# Designing an antibody against a nucleotidyltransferase domain protein

The target is the polymerase beta nucleotidyltransferase domain-containing protein from Coraliomargarita sinensis.

Target sequence: MSILDTVDAAALTEEAIRAIADRTLPHDKLVLFGSRARGDARARSDFDLAVFPQTGFADEDLIRFTDALERSSKIIYPLDTVDTRTVSPATLEKIDNEGRVWKN

Starting antibody Fv, each chain numbered sequentially: VH: EVQLQQSGPDLVKPGASVKISCKTSGYTFTDYDIHWVKQSHGKSLEWIGGIILFVDLISYNQKFKDKATMTVDKSSSTGYMELRSLTSEDSAVYYCTRISLIISDPDDSDYWGQGTLVTVSS VL: DIQMTQTTSSLSASLGDRVTITCSASQGISGFLNWYQQKPDGTVKLLIYYASKLDSGVPSRFSGSGSGTDYSLTISNLEPEDIATYYCQQDLLGLWTFGGGTKLEIK

Computed backbone of the complex, before any changes:
Amino acid sequence: MSILDTVDAAALTEEAIRAIADRTLPHDKLVLFGSRARGDARARSDFDLAVFPQTGFADEDLIRFTDALERSSKIIYPLDTVDTRTVSPATLEKIDNEGRVWKN
Amino acid sequence: EVQLQQSGPDLVKPGASVKISCKTSGYTFTDYDIHWVKQSHGKSLEWIGGIILFVDLISYNQKFKDKATMTVDKSSSTGYMELRSLTSEDSAVYYCTRISLIISDPDDSDYWGQGTLVTVSS
Amino acid sequence: DIQMTQTTSSLSASLGDRVTITCSASQGISGFLNWYQQKPDGTVKLLIYYASKLDSGVPSRFSGSGSGTDYSLTISNLEPEDIATYYCQQDLLGLWTFGGGTKLEIK
Repeated sequence: MSILDTVDAAALTEEAIRAIADRTLPHDKLVLFGSRARGDARARSDFDLAVFPQTGFADEDLIRFTDALERSSKIIYPLDTVDTRTVSPATLEKIDNEGRVWKN
Repeated sequence: EVQLQQSGPDLVKPGASVKISCKTSGYTFTDYDIHWVKQSHGKSLEWIGGIILFVDLISYNQKFKDKATMTVDKSSSTGYMELRSLTSEDSAVYYCTRISLIISDPDDSDYWGQGTLVTVSS
Repeated sequence: DIQMTQTTSSLSASLGDRVTITCSASQGISGFLNWYQQKPDGTVKLLIYYASKLDSGVPSRFSGSGSGTDYSLTISNLEPEDIATYYCQQDLLGLWTFGGGTKLEIK
């Protein structure tokens, strides 16, 4: 716990997610949604991530992305990653209303 | 191919300073971390500090924060570590290393410099 | 600060043996535990990352396991080139701690 107090872990998590997305999802849009996008997140809140697949997307790309996120020691927060092709209309509306684009 | 080439070796007097370089090539310098590790003769590996280059975050082992200063020159893809106020306890091999465990890419293995022997003569 | 403990500093084993080296953390590290091999010539190489993943080119006789605070490295069929010192290391948030090392010798 004390080691975690010496680093802005949320900021590092955001930058690590973007760096991983740049390398594993080079053509796809990434959007933060949920409480961290709204600005009402608690200290230990999840990062809710939406991937918008684009031309050239393979299902393996999402697997590589999420696997890299799980293995990154720079990411200590729970992550919830969704593929926007398979989410409910309600979830899509939530993403559209509150989402913050992290990668185009 | 990825390479980390360190300067030295260095023979120095007590009270002096030494600056070790770690020249990197074969990868995008700012995509990775650079770390420095000390190993005294016959002893364990000991972390000095590291730089997470994609956010320019510098972190030190508290034991070394008053001994070591790490810097980088992005234009030459080179890391530096300066040790000051040298004593015999600073005699060791010093390694630079590049490690990224963020991405499951076959090219993301660890790479270590060859080590720099620093000898502080009394 | 997270401390890493390898209680066995030195270990002797015979060729072909299964050898297990243990490592414990002073607090949970969520599987962010790496294993390094240092040969007698000083060369350092990553073997295992994220507790159980083999680095590229590492022989399959090496394996890692563990979670929370307790981790282990296993060599399933000891070979002469495995003479080395083995270090565990945690790397949470880019902040590293090495264990004290376990020196493996073949008798």

All structures and binding effects here are computed predictions rather than measurements.

## The central loops and their neighbours

What happens with alanine in place of heavy-chain Asp31, leucine in place of heavy-chain Ile103 and arginine in place of light-chain Leu92?

Prediction: Computed binding goes down sharply from the starting design, which remains the running best. The original residues only graze the target, and the mutant cannot be placed reliably, so the contacts leave the loss unexplained.

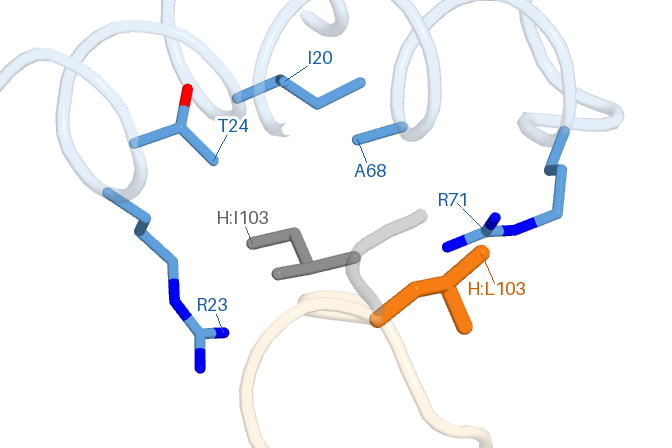
Leucine in place of heavy-chain Ile103, overlaid on the earlier pose near target Ile20, Arg23 and Arg71, with the old side chain gray, the new orange and the target blue. In every panel, a dashed line is a polar contact in that particular model; the text follows the consensus of the predictions, so the two can differ.

How about glutamate in place of heavy-chain Asp33, tyrosine in place of heavy-chain Ile52 and valine in place of light-chain Tyr50?

Prediction: This mutant comes out behind. Glutamate keeps the salt bridge to target Lys74, but the new tyrosine loses isoleucine's contact with target Leu12. Valine, lacking a hydroxyl, gives up the hydrogen bond to target Glu70's backbone. Heavy-chain Phe54 also loses packing, so the cost may be shared.

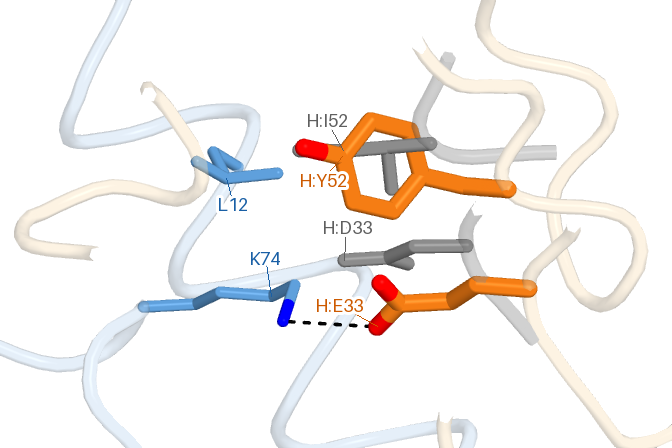
Tyrosine and glutamate in place of heavy-chain Ile52 and Asp33, beside target Leu12 and Lys74.

What follows from valine in place of heavy-chain Ile52 and asparagine in place of heavy-chain Leu101?

Prediction: The pair lands far behind, without a dependable pose. Ile52 rests against target Leu12 and Lys74 in the running best, while Leu101 brushes target Ser72. Shortening one and making the other polar may remove useful nonpolar surface.

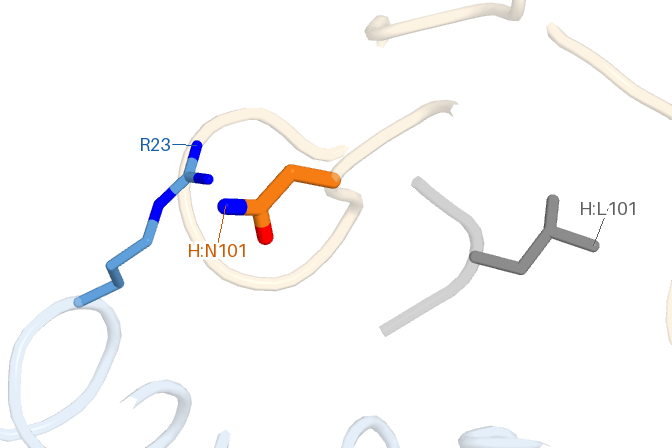
Asparagine in place of heavy-chain Leu101, overlaid on the earlier pose near target Arg23.

What do glycine in place of light-chain Ser30 and histidine in place of light-chain Phe32 do?

Prediction: Computed binding goes up, and both enter the running best. Histidine preserves phenylalanine's packing against target Arg71, Ser72 and Ser73, and adds a hydrogen bond to that arginine's backbone. A polar ring plausibly suits this polar stretch, though glycine could contribute without any lasting contact.

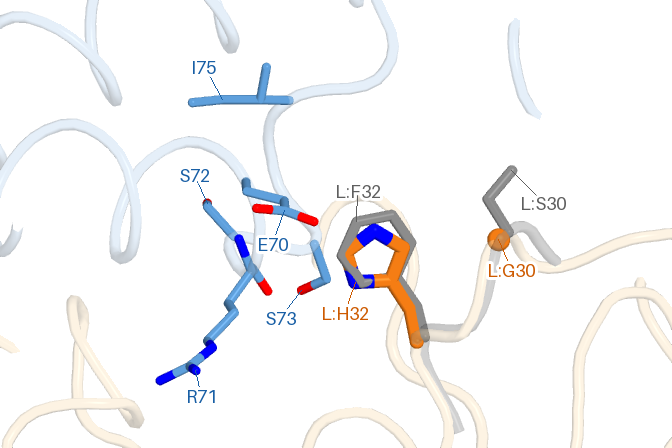
Histidine and glycine in place of light-chain Phe32 and Ser30, with target Arg71, Ser72 and Ser73.

## The nonpolar patch facing the light chain

What about threonine in place of heavy-chain Val55, glutamine in place of heavy-chain Asp108 and glutamate in place of light-chain Leu93?

Prediction: Computed binding drops steeply, and no reliable pose emerges. Leu93 ordinarily nestles among target Ile3, Val7, Ala9, Leu12 and Ile76, probably poor company for a charge. Glutamine also cannot reproduce Asp108's salt bridge to target Arg23.

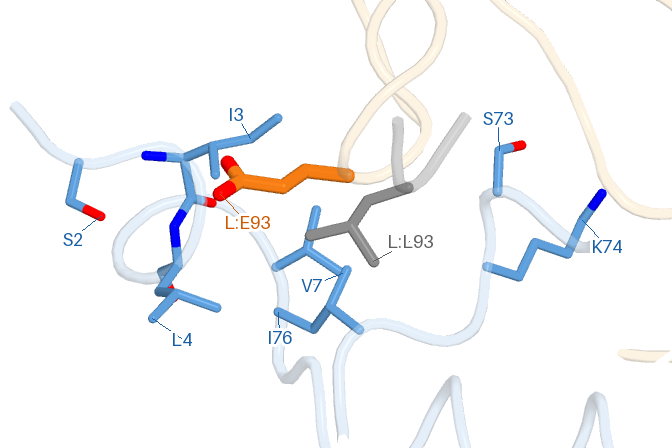
Glutamate in place of light-chain Leu93, overlaid on the earlier pose near target Ile3, Val7 and Ile76.

How does the design fare with phenylalanine in place of heavy-chain Val55, asparagine in place of light-chain His32 and arginine in place of light-chain Leu93?

Prediction: It comes out far behind, its placement uncertain. A positive charge may suit the nonpolar patch no better than a negative one. The mutant also removes the ring beside target Ser73 and adds bulk where valine meets target Glu15.

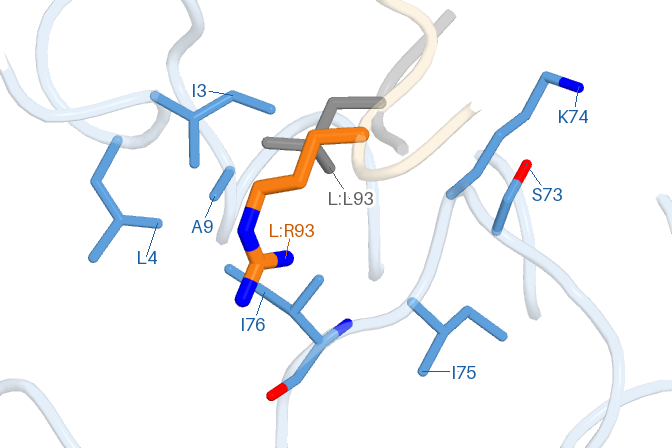
Arginine in place of light-chain Leu93, overlaid on the earlier pose near target Ile3, Ala9 and Ile76.

And phenylalanine in place of both light-chain Tyr50 and Leu93, with glycine in place of light-chain Asp91?

Prediction: Computed binding falls a long way, leaving no trustworthy pose. Tyr50's hydroxyl, which bonds to target Glu70's backbone, is gone. Glycine may loosen the loop whose backbone holds target Ser73, and an aromatic ring may crowd leucine's niche.

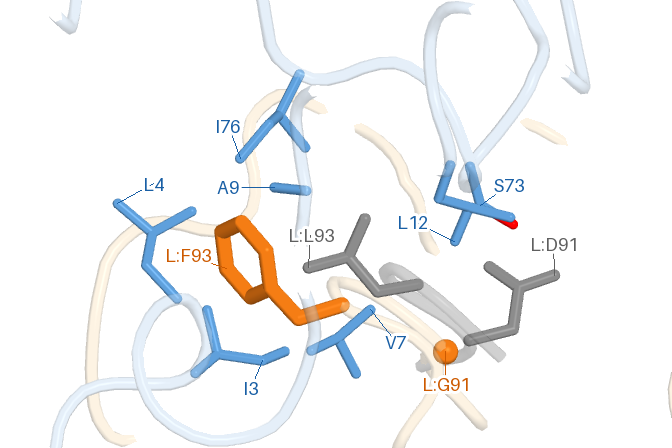
Phenylalanine and glycine in place of light-chain Leu93 and Asp91, overlaid on the earlier pose near target Leu12, Ser73 and Ile76.

What comes of proline in place of heavy-chain Ser100, lysine in place of light-chain Gly31 and isoleucine in place of light-chain Leu92?

Prediction: The mutant comes out ahead and becomes the running best. The contacts do not explain why. Neither proline nor lysine steadily touches the target, isoleucine loses leucine's contact with target Ile3, and light-chain His32 lets go of target Arg71 and Ser72. Proline might help by stiffening its loop.

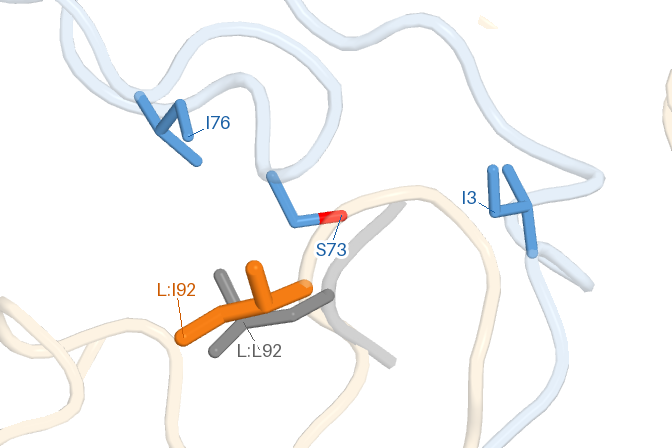
Isoleucine in place of light-chain Leu92, near target Ile3, Ser73 and Ile76.

## Around target Arg71 and Lys74

What changes with aspartate in place of heavy-chain Pro106, glutamine in place of light-chain Lys53 and asparagine in place of light-chain Asp55?

Prediction: Computed binding goes up, and all three carry forward. Lys53 puts a positive charge near target Arg71, whereas neutral glutamine lies against that arginine and hydrogen-bonds to it. Relief of repulsion is a plausible cause, although the other two substitutions, neither in steady contact, may contribute. Elsewhere, light-chain Tyr50 regains its bond to target Glu70's backbone, and heavy-chain Leu101 reaches target Lys74.

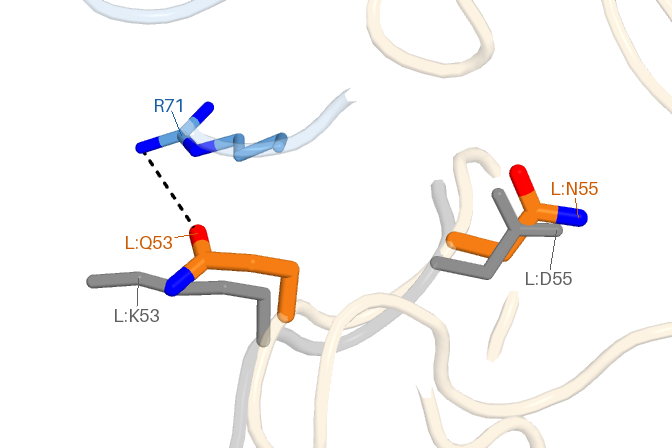
Glutamine and asparagine in place of light-chain Lys53 and Asp55, with target Arg71.

How about arginine in place of heavy-chain Asp33 and glutamate in place of heavy-chain Asp105?

Prediction: This pair trails the running best by a wide margin and has no convincing pose. Asp105 makes no lasting contact, so suspicion falls on position 33, where arginine replaces target Lys74's salt-bridge partner with a like charge.

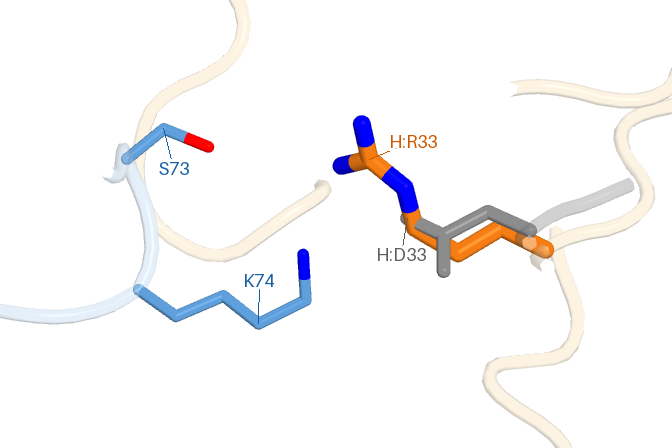
Arginine in place of heavy-chain Asp33, near target Ser73 and Lys74.

What if the light chain carries isoleucine in place of Tyr49, threonine in place of Tyr50 and lysine in place of Leu93?

Prediction: Computed binding goes down heavily, and the complex cannot be modelled with confidence. Tyr49 only skims the target, but threonine is probably too short to reproduce Tyr50's contacts with target Glu70 and Arg71. Lysine would also bring charge into the nonpolar patch.

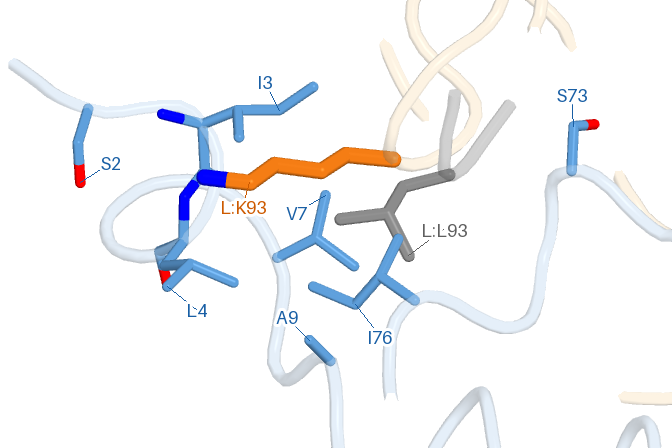
Lysine in place of light-chain Leu93, overlaid on the earlier pose near target Ile3, Val7 and Ile76.

What if the heavy chain carries alanine in place of Tyr32, threonine in place of Ser104 and lysine in place of Asp107?

Prediction: The result is about level, and the running best stands. None of the replaced residues holds a steady contact at this stage, which may explain the tolerance. Threonine gains packing against target Arg71, while contacts elsewhere lapse, including heavy-chain Asp31's backbone hydrogen bond to target Arg23.

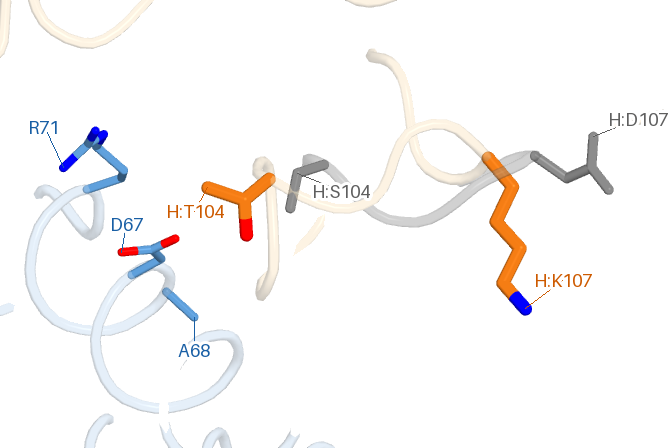
Threonine and lysine in place of heavy-chain Ser104 and Asp107, with target Asp67, Ala68 and Arg71.

## Between target Leu12 and Ser73

Where do asparagine in place of heavy-chain Asp108 and threonine in place of light-chain Leu93 lead?

Prediction: The mutant comes out behind. Threonine keeps the backbone hydrogen bond with target Ser73 and picks up target Ile3, but loses target Val7, Ala9 and Lys74, suggesting that it fills the patch less well. Asparagine drops an already marginal contact with target Arg23, and light-chain Gln53 loses its bond to target Arg71.

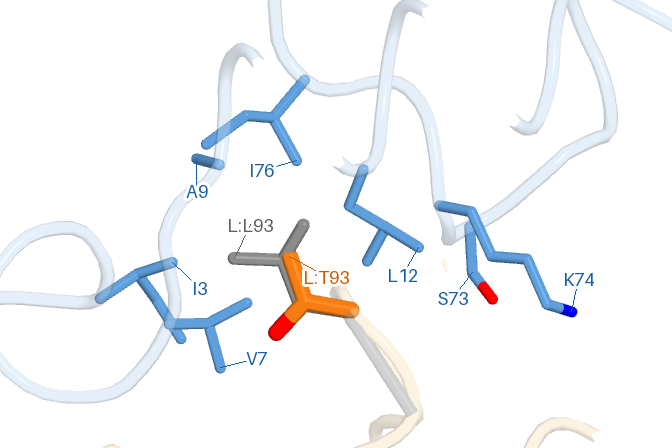
Threonine in place of light-chain Leu93, among target Ile3, Leu12, Ser73 and Ile76.

What results from alanine in place of heavy-chain Asp33, aspartate in place of light-chain His32 and phenylalanine in place of light-chain Leu93?

Prediction: Computed binding is far lower, with no settled pose. Alanine cannot form the salt bridge to target Lys74, aspartate removes the ring against target Ser73, and phenylalanine may again be too bulky. Any of these could be responsible.

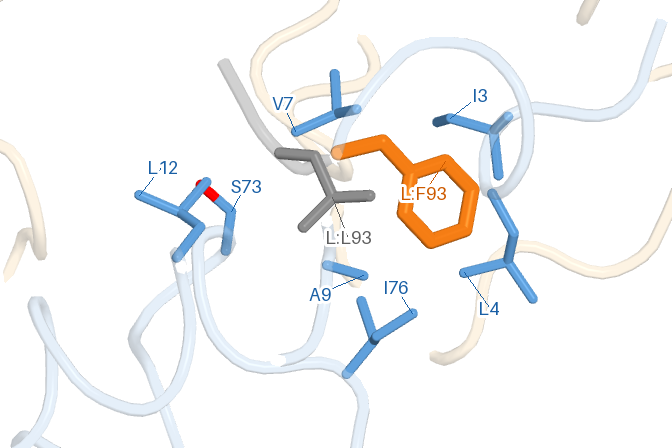
Phenylalanine in place of light-chain Leu93, overlaid on the earlier pose near target Val7, Leu12 and Ile76.

What does tryptophan in place of both heavy-chain Asp33 and Asp105 do?

Prediction: It puts the mutant far behind. Trp33 trades the salt bridge to target Lys74 for contact with target Leu12, while Trp105 finds no steady partner. The pose shifts, and heavy-chain Ile52 loses its hold on both those target residues. A new salt bridge between heavy-chain Asp107 and target Arg23 apparently cannot compensate.

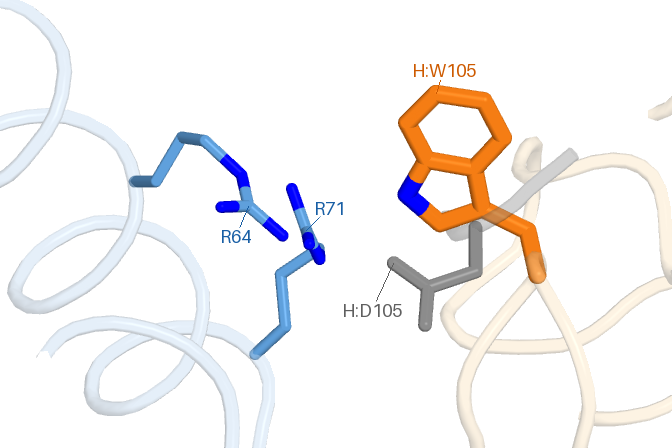
Tryptophan in place of heavy-chain Asp105, with target Arg64 and Arg71.

How do isoleucine in place of heavy-chain Ser59, glutamate in place of light-chain Asp91 and valine in place of light-chain Leu93 fare?

Prediction: Computed binding goes down sharply. Isoleucine gains contact with target Val7, but light-chain Leu95 loses it, and the shorter valine touches target Ile3 while missing target Val7 and Ala9. Glutamate still hydrogen-bonds to target Ser73, though Asp91's backbone bond disappears. Even conservative substitutions seem able to upset this loop's fit.

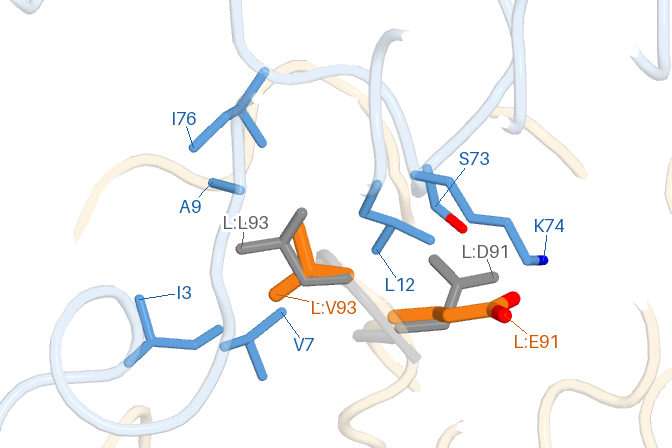
Valine and glutamate in place of light-chain Leu93 and Asp91, near target Val7, Leu12 and Ser73.

## The whole interface

The best design overall comes out far ahead of the start in the prediction, with a confidently modelled interface. It carries heavy-chain Pro100 and Asp106, plus light-chain Gly30, Lys31, His32, Gln53, Asn55 and Ile92.

Final sequence: VH: EVQLQQSGPDLVKPGASVKISCKTSGYTFTDYDIHWVKQSHGKSLEWIGGIILFVDLISYNQKFKDKATMTVDKSSSTGYMELRSLTSEDSAVYYCTRIPLIISDDDDSDYWGQGTLVTVSS VL: DIQMTQTTSSLSASLGDRVTITCSASQGIGKHLNWYQQKPDGTVKLLIYYASQLNSGVPSRFSGSGSGTDYSLTISNLEPEDIATYYCQQDILGLWTFGGGTKLEIK

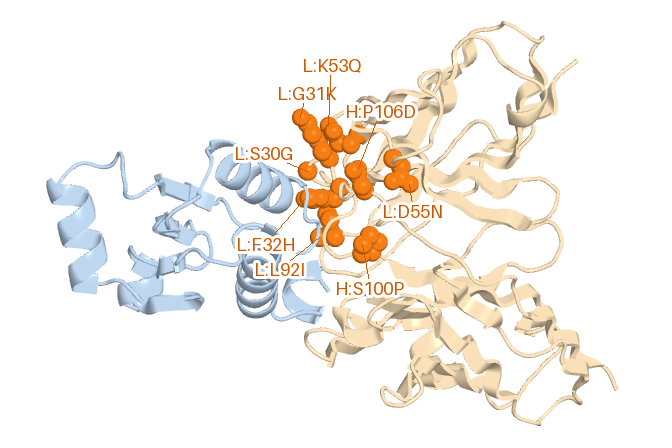
The final complex, with the target pale blue, the binder pale orange and side chains that differ from the start as orange spheres.

The predictions favor leucine at light-chain 93, filling the nonpolar patch around target Val7, Leu12 and Ile76, and aspartate at heavy-chain 33, pairing with target Lys74. Nonpolar heavy-chain Ile52, Phe54 and Leu101 surround that lysine. Along the target's stretch from Glu70 to Ser73, they favor polar light-chain partners: the rings of Tyr50 and His32, neutral Gln53 and short Asp91.

Because every mutant combines substitutions, these preferences remain inferences. For predicted binding, the things to avoid are charge or a different size at light-chain 93, losing the aspartate at heavy-chain 33 or the tyrosine at light-chain 50, and a positive charge at light-chain 53, beside target Arg71.